# Design review of a minibinder against an actinomycete cupin domain-containing protein

Target, a cupin domain-containing protein from Actinomycetes (possibly a single domain of it): MTTITRLYTDEQGHARFEDVDVSFLPENPPPDVMGFSQPLAASSVLFGLGPAGGSHPEQPESRRQLIIGLSGSAEVTATGETRTFGPGDVLLAEDTTGVGHSSRSTVGFVAAVVLLEPPGV

Starting minibinder, 92 residues: GRKPKTPEEKERIRAYVKALEAHLKKLKAEIDEIEAAGKLTPAREAAIKASFMIVEYGLKYAEKYLPEKELRRVRREKKELEEQLKRIRAAQ

Predicted starting complex, target first:
């Protein structure tokens, strides 16, 4: 079972963290079978570089996206809660409305960013 | 497959086939929504095709354990969705 972190906008317009378990088909596959998650509709992949000492202010994401940490780390703050994302951590950022989140990186970071279609149609 | 498999192995694969069918049912709901909206994006089309590949992978594995008659419904359902997607693309 693999858990990723989701950012979403609550009914009051505030960004919140949620832990989401990734489901695989099949769950716990035998050694000669791979399991796969439900595919996500993605338009582009890019890499982001956050410099050491950099930050961005509290704002919503412009686009639904999956952020996969590769090196360094970033601290993401949403509605008074702060979480650290480093190599191998995955953030599904869906706070595309409302107040949004801020971030800061003391040491700098590199992440893969997958731009996603909105959920549903 | 042709080699003898245990009843426990076959039952595990039947559960996998049921999960493949459930995945197709969710996919059908998505495709029906796209058809009603009249809009299919390249990203959504690619994700749907990836789901077809996932189901085909599972069916090819399952045929090593189960006779074709137990897989035929899922294959038919997958084919029907593939044809539906082609019609949606042709209409755009």
């Amino acid at each position: 079972m693999t858990t990723i972190t989701r950012l979403y906008t609550d009914e009051q317009g505030h960004a919140r963290f949620e832990d989401v378990d990734v489901s695989f088909l099949p769950e716990n596959p035998p050694p000669d079978v791979m399991g796969f998650s439900q595919p996500l509709a993605a338009s582009s992949v890019l890499f982001g570089l956050g410099p050491a000492g950099g930050s961005h202010p509290e704002q919503p994401e412009s686009r639904r996206q999956l952020i996969i940490g590769l090196s360094g780390s970033a601290e993401v703050t949403a509605t008074g809660e702060t979480r650290t994302f480093g190599p191998g951590d995955v953030l599904l950022a869906e706070d595309t409305t409302g107040v949004g989140h801020s971030s800061r990186s003391t040491v700098g970071f590199v992440a893969a960013v997958v731009l996603l279609e909105p959920p549903g149609v | 497959g042709r080699k003898p498999k245990t009843p426990e192995e076959k039952e595990r694969i039947r559960a996998y086939v049921k999960a493949l069918e459930a995945h197709l049912k969710k996919l059908k709901a998505e495709i029906d929504e796209i058809e009603a909206a009249g809009k299919l994006t390249p990203a959504r089309e690619a994700a749907i095709k990836a789901s077809f590949m996932i189901v085909e992978y599972g069916l090819k594995y399952a045929e090593k354990y189960l006779p074709e008659k137990e897989l035929r419904r899922v294959r038919r359902e997958k084919k029907e969705l593939e044809e539906q997607l082609k019609r949606i693309r042709a209409a755009q």

The site consisted mostly of target loops, from Leu25 through a proline-rich stretch to Ala42, together with the C-terminal tail from Glu117 to Val121. The binder's first helix met target Leu25, Pro26, Gln38 and Val121, while its second ran from the target's tail and Ala41, past Pro39 and Phe36, to Asp32.

All structures and binding effects described here came from a predictive model, not from laboratory measurement. Each mutant was made from the best design so far, called the reference, and its mutations were kept only if it improved on that design.

1. The A19G/Y57E/Y61E mutant was built from the starting design and was predicted to be by far the weaker binder. On binder helix 2, Tyr57 had packed against target Phe36 and hydrogen-bonded to the Met34 backbone, while Tyr61 had engaged target Asp32 and Val33. The mutant could not be placed reliably, but losing both rings and bringing negative charge near target Asp32 were plausible causes.

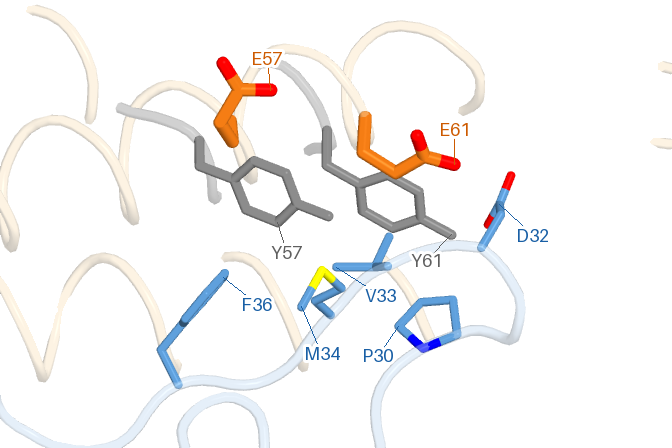
Y61E and Y57E near target Asp32, Val33, Met34 and Phe36, with old side chains gray, new ones orange and target residues blue. These views use one predicted model apiece and draw its polar contacts as dashes; only those that persist from model to model count as bonds in the text.

2. A19I, S51G and Y57M, applied together, yielded a much looser binder in the model. Binder Ala19 and Ser51 had only grazed target Leu25 and Pro39. No dependable complex emerged, though methionine lacked the ring and hydroxyl of binder Tyr57, and glycine may have destabilized helix 2.

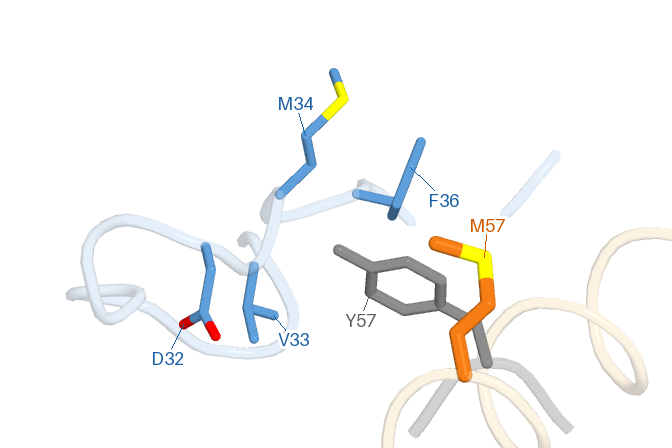
Y57M beside target Asp32, Val33, Met34 and Phe36.

3. In mutant T41Y/A50G/S51I, predicted binding was greatly diminished. Binder Ala50 had rested against target Pro39, with binder Ser51 alongside, and the binder's loop residue Thr41 had brushed target Glu117. The new binding mode was uncertain. Removing a methyl group and adding bulk next door may have spoiled the fit of helix 2 over the proline.

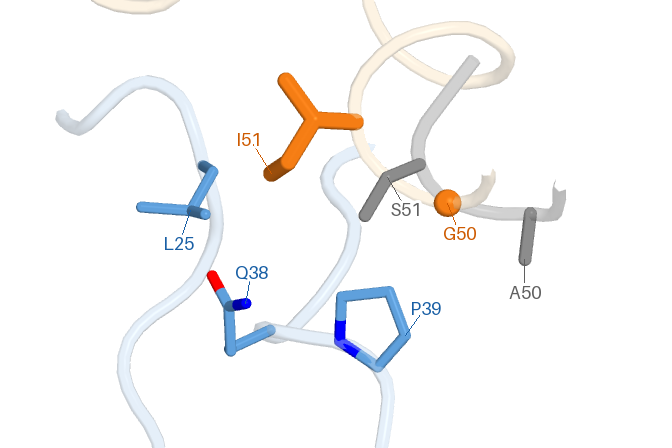
S51I and A50G with target Leu25, Gln38 and Pro39.

4. Computed binding by the A19L/A43S/Y61M mutant trailed far behind that of the reference. Binder Leu19 reached target Leu25, and binder Ser43 added a hydrogen bond to target Glu117. Binder Met61 kept target Val33 but lost Asp32, which bonded to binder Tyr65 instead. The missing ring at position 61 may have outweighed these gains, although the contacts did not clearly explain so large a drop.

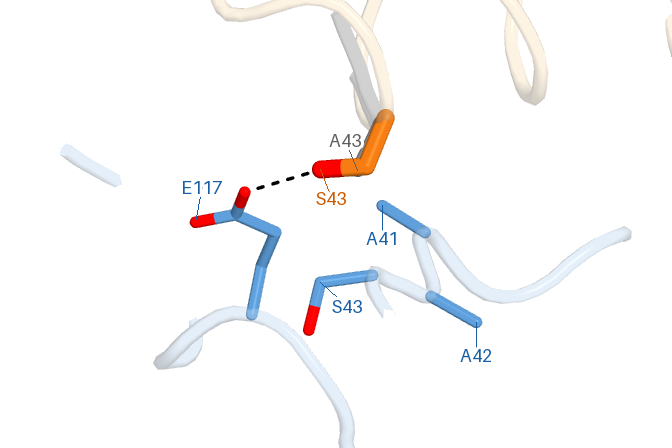
A43S among target Ala41, Ala42, Ser43 and Glu117.

5. By the model's reckoning, the H23Y/E33A/I34L mutant was a stronger binder than the reference, and it took over that role. On helix 1, Tyr23 kept target Leu25 but not Gln38, while Ala33 and Leu34 largely let go of target Val121. Elsewhere, binder Lys5 formed a salt bridge with target Asp32, binder Arg12 bonded to the target's Pro29 backbone, and binder Tyr16 met target Pro30. The gain may have come from this closer engagement of the proline-rich loop, with no single mutation identifiable as its source.

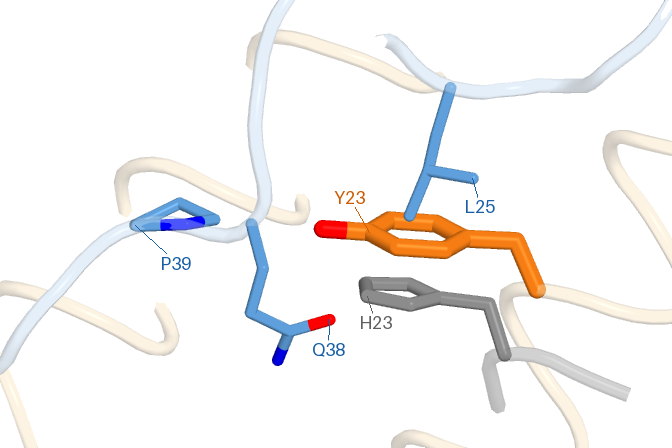
H23Y beside target Leu25, Gln38 and Pro39.

6. The R12I/R44D/I54F mutant, built from the new reference, was modelled as much the weaker binder. Binder Arg12 and Arg44 had hydrogen-bonded to the target backbone at opposite ends of the site, and neither replacement side chain could donate such bonds. Phenylalanine may also have crowded target Phe36 and Pro39, where binder Ile54 had fitted. With no trustworthy pose, these remained inferences.

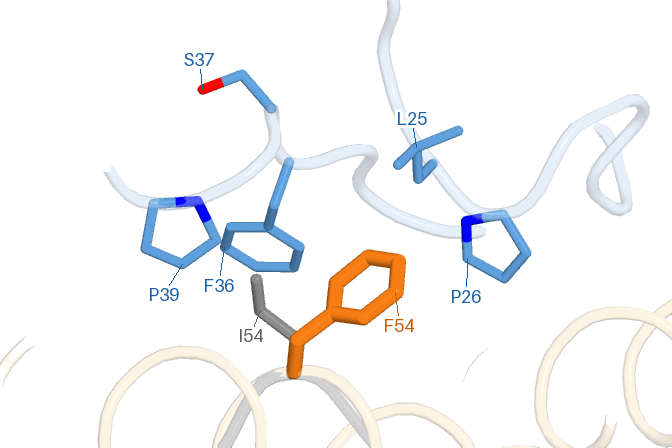
I54F, laid onto the earlier design's pose, near target Leu25, Phe36 and Pro39.

7. Introducing Y16P, A33S and K39I gave a far looser predicted binder. Tyr16 on binder helix 1 had lain against target Pro26, Pro30 and Val33, and binder Lys39 against target Val121. The model found no convincing placement. Proline probably both disturbed the helix and removed an aromatic face well suited to the target's proline rings.

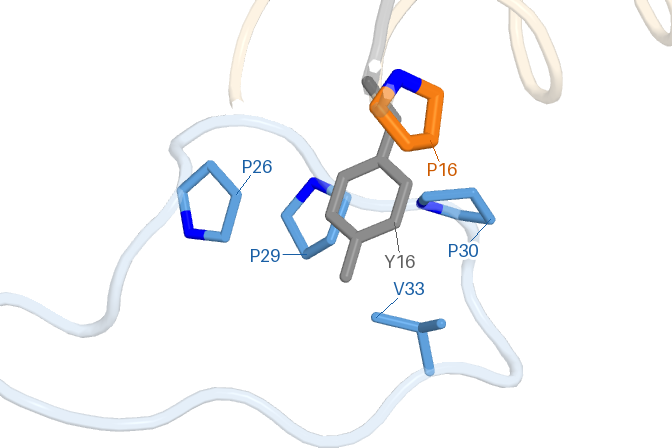
Y16P, superimposed on the earlier design's pose, with target Pro26, Pro29, Pro30 and Val33.

8. Mutant A19G/Y23E/R44K showed diminished binding in the prediction. Binder Lys44 behaved much like arginine, bonding to the backbone of the target's tail, and binder Glu23 still touched target Leu25. However, binder Gly19 nearly lost target Pro26, and binder Lys5 and Arg12 lost their polar links to target Asp32 and Pro29. This suggested a less well seated helix 1.

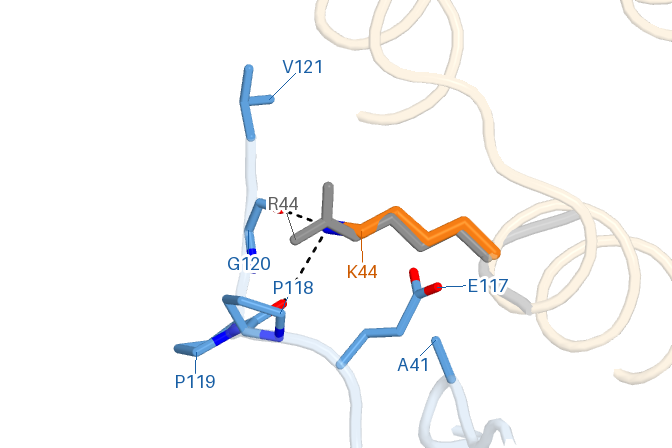
R44K with target Ala41, Glu117, Pro118 and Gly120.

9. Predicted binding by the L20F/Y57K/Y61F mutant fell far short of the reference. Binder Phe20 gained target Leu25, but binder Lys57 lost the bond to the target's Met34 backbone and scarcely reached Phe36. Binder Phe61 kept target Pro30 and Val33 but had no hydroxyl for Asp32. Extra packing on helix 1 apparently could not make up for the two tyrosines.

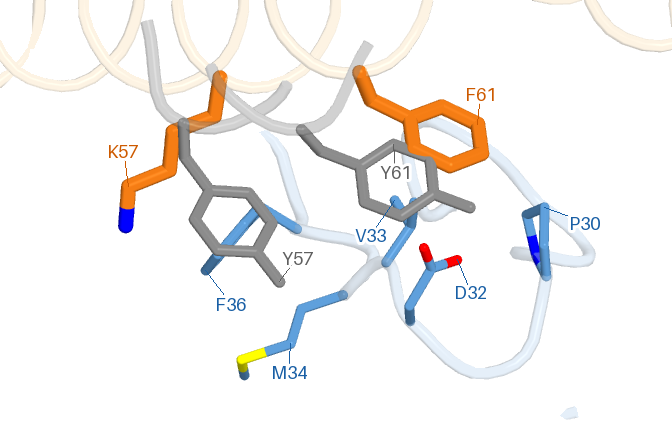
Y61F and Y57K facing target Pro30, Asp32, Val33, Met34 and Phe36.

10. The model rated the K5L/Y23I/Y57E mutant a much weaker binder than the reference. Binder Leu5 gave up the salt bridge to target Asp32, while binder Ile23 stayed on target Leu25. Binder Glu57 lost target Met34 and only skimmed Phe36, as might be expected of a carboxylate facing a largely nonpolar patch.

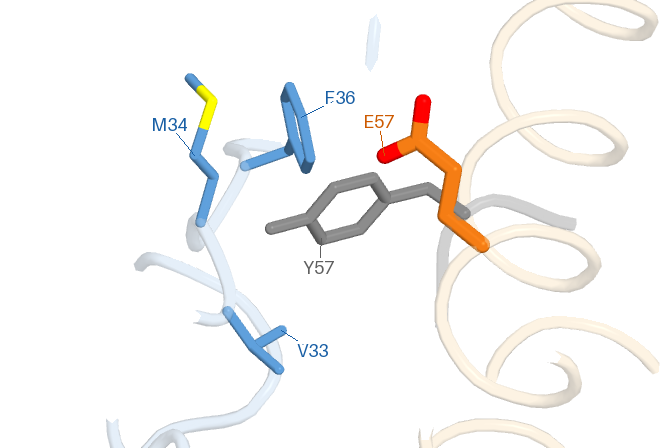
Y57E next to target Val33, Met34 and Phe36.

11. The L34F/A47Y/I54F mutant was made from the reference and was computed to bind far more weakly. On binder helix 2, Ala47 had sat against target Pro39 and Ala41, and Ile54 against target Phe36 and Pro39. Binder Leu34 had made no consistent contact. The mutant's position was unresolved, but large rings probably did not fit where helix 2 lay close to the target.

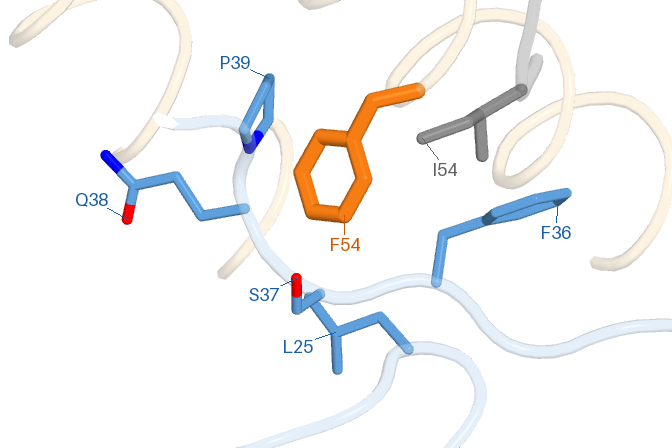
I54F near target Leu25, Phe36, Gln38 and Pro39.

12. Y23I, A43G and Y57I together produced a much looser binder in the prediction. Binder Gly43 retained little of alanine's contact with target Ala41, Ala42 and Glu117, and the neighboring binder Arg44 lost its packing there too. Binder Ile57 kept target Phe36 but lost Met34, including the backbone hydrogen bond. Helix 2 thus seemed to loosen at both ends.

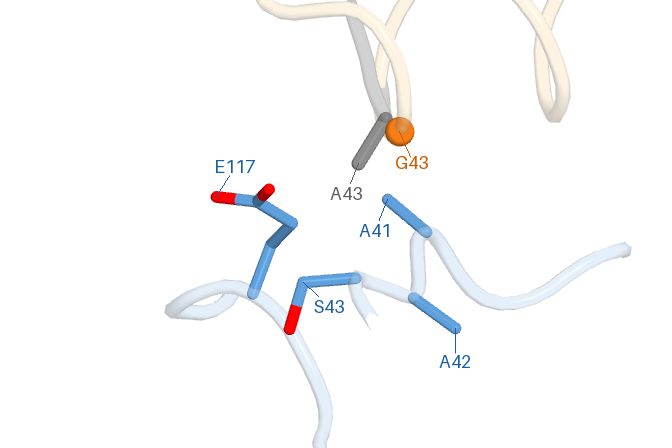
A43G among target Ala41, Ala42, Ser43 and Glu117.

13. With mutant K5L/A33E/L34Y, predicted binding was enhanced, and it became the reference. The restored Glu33 and the new Tyr34, late in binder helix 1, both packed against target Val121, as did binder Ala37. Binder Glu9 and Arg12 also gained target Pro31 and Asn28, respectively. Better enclosure of the terminal valine and the proline-rich loop may explain the gain, which came even though binder positions 5 and 61 both lost target Asp32.

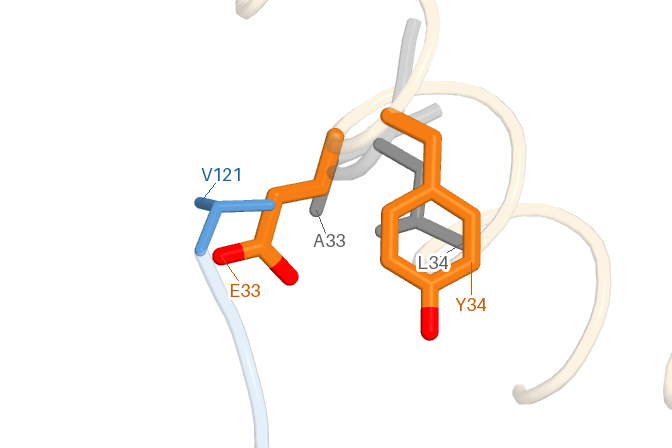
A33E and L34Y around target Val121.

14. Modelled binding by the L5G/Y34H/A43H mutant lagged behind that of the new reference. Binder His34 still met target Val121, and binder His43 traded target Ala41 for Ser43 and a bond to the Ala42 backbone. At the far end, binder Glu9, Arg12 and Ile13 lost packing against the proline-rich loop, though Arg12 gained a backbone bond there. The bulkier residue 43 may have shifted the binder, but the contacts were inconclusive.

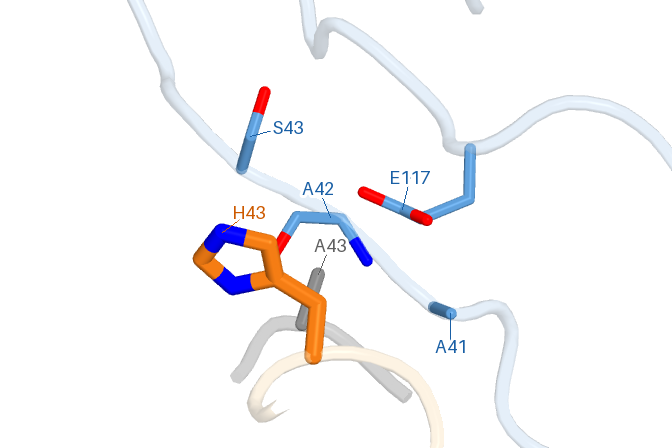
A43H beside target Ala41, Ala42, Ser43 and Glu117.

15. According to the model, the Y34L/R44K/Y57D mutant bound far more weakly than the reference. Binder Leu34 held on to target Val121, and binder Lys44 preserved the backbone bonds to target Pro118 and Gly120, though not the packing on Glu117. The short, charged Asp57 of the binder lost target Val33, Met34 and Phe36, which seemed the likeliest cause.

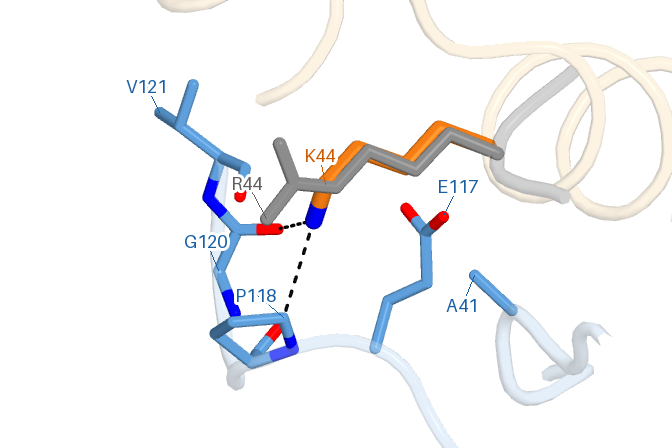
R44K with target Ala41, Glu117, Pro118, Gly120 and Val121.

16. The I13A/Y23V/Y57Q mutant was derived from the reference and was predicted to be much the poorer binder. Binder Gln57 kept the bond to the target's Met34 backbone and contact with Phe36, but no longer packed against target Val33 or Met34. On helix 1, the smaller Ala13 lost target Pro30, and Val23 hardly reached target Leu25. Keeping the hydrogen bond apparently did not offset the lost nonpolar contact.

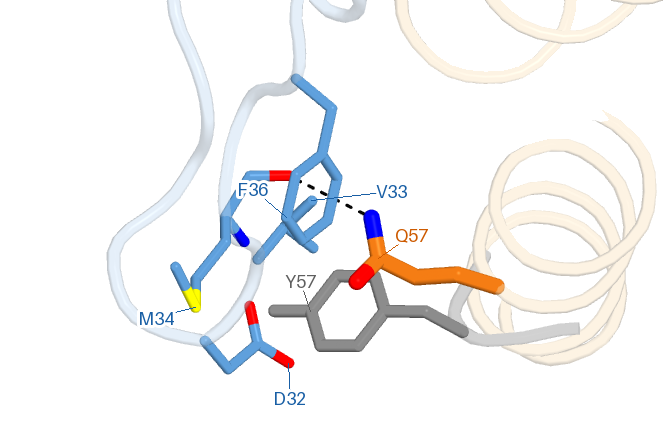
Y57Q near target Asp32, Val33, Met34 and Phe36.

17. Y16L, Y23M and E30M, applied to helix 1, yielded a far looser computed binder. Binder Leu16 kept target Pro26 but lost Pro30 and Val33, and both methionines made only glancing contact. Binder Arg12 also lost its bond to the target's Pro29 backbone. Hydrophobicity alone seemed a poor substitute for the reach and flat faces of the tyrosines.

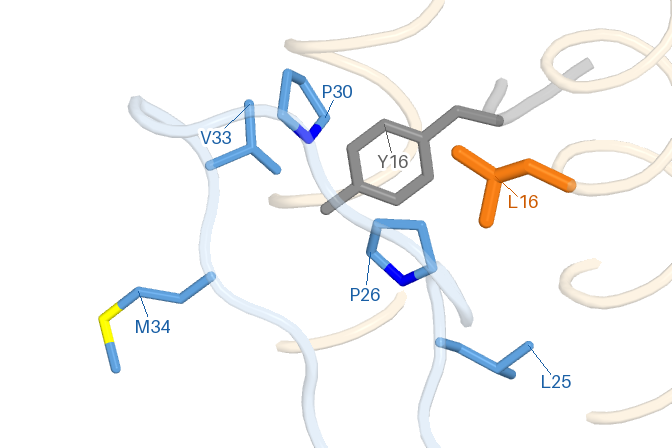
Y16L with target Leu25, Pro26, Pro30 and Val33.

18. In mutant Y16L/Y34L/T41S, expected binding was sharply reduced. Binder Ser41 preserved the hydrogen bond to target Glu117, while binder Leu34 only brushed target Val121. Binder Leu16 again kept just target Pro26, and binder Glu9 and Arg12 again lost contacts with the proline-rich loop. The repetition pointed to binder Tyr16 as a support for this region, without isolating its effect.

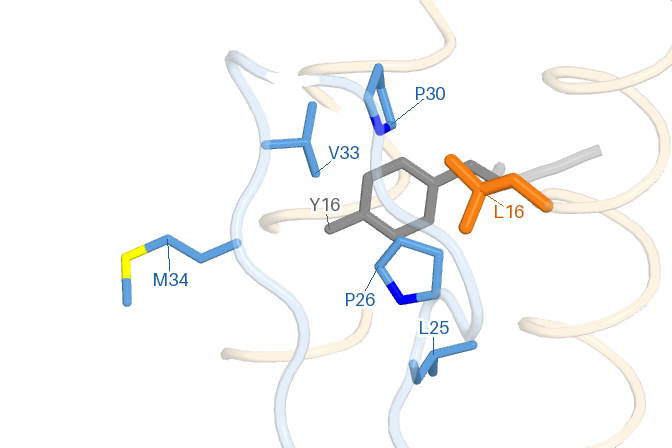
Y16L facing target Pro26, Pro30, Val33 and Met34.

The best design overall was mutant 13: GRKPLTPEEKERIRAYVKALEAYLKKLKAEIDEYEAAGKLTPAREAAIKASFMIVEYGLKYAEKYLPEKELRRVRREKKELEEQLKRIRAAQ

It differed from the start by K5L, H23Y and I34Y, position 33 having returned to glutamate. Its predicted binding was far better than that of the starting design, and its interface was modelled with confidence.

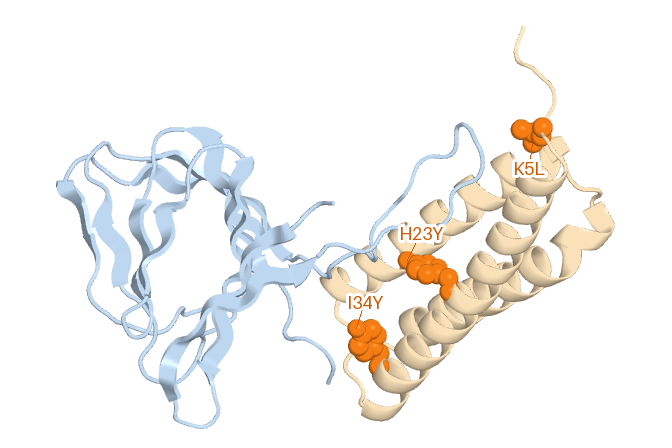
The whole final complex, with the target pale blue, the binder pale orange and the side chains that differ from the start as orange spheres.

Because mutations always came in groups, the preferences at individual positions were inferred. The predictions favored tyrosines at binder positions 16, 57 and 61, spread over the target's Pro26, Pro30, Val33, Met34 and Phe36. Binder Tyr57 had the most support: it combined broad packing with a bond to the target's Met34 backbone, and every mutant that replaced it fared far worse. Binder Tyr61 ended up bonded to the target's Pro31 backbone, so contact with target Asp32 appeared dispensable. Binder Glu9, Arg12 and Ile13 lined the proline-rich loop, with the arginine donating a backbone hydrogen bond, and binder Tyr23 covered target Leu25.

Along helix 2, the predictions favored alanines at binder positions 43, 47 and 50, close against target Pro39, Ala41 and Ala42, and isoleucine at 54 between target Phe36 and Pro39. At the target's tail, they favored binder Arg44 as a donor to the backbone, a hydroxyl at binder position 41 for target Glu117, and binder Glu33, Tyr34, Ala37 and Lys39 around target Val121. They disfavored mutants that replaced the interface tyrosines with charged or aliphatic residues, put glycine or proline in the contacting helices, or added bulky side chains to the close-fitting face of helix 2.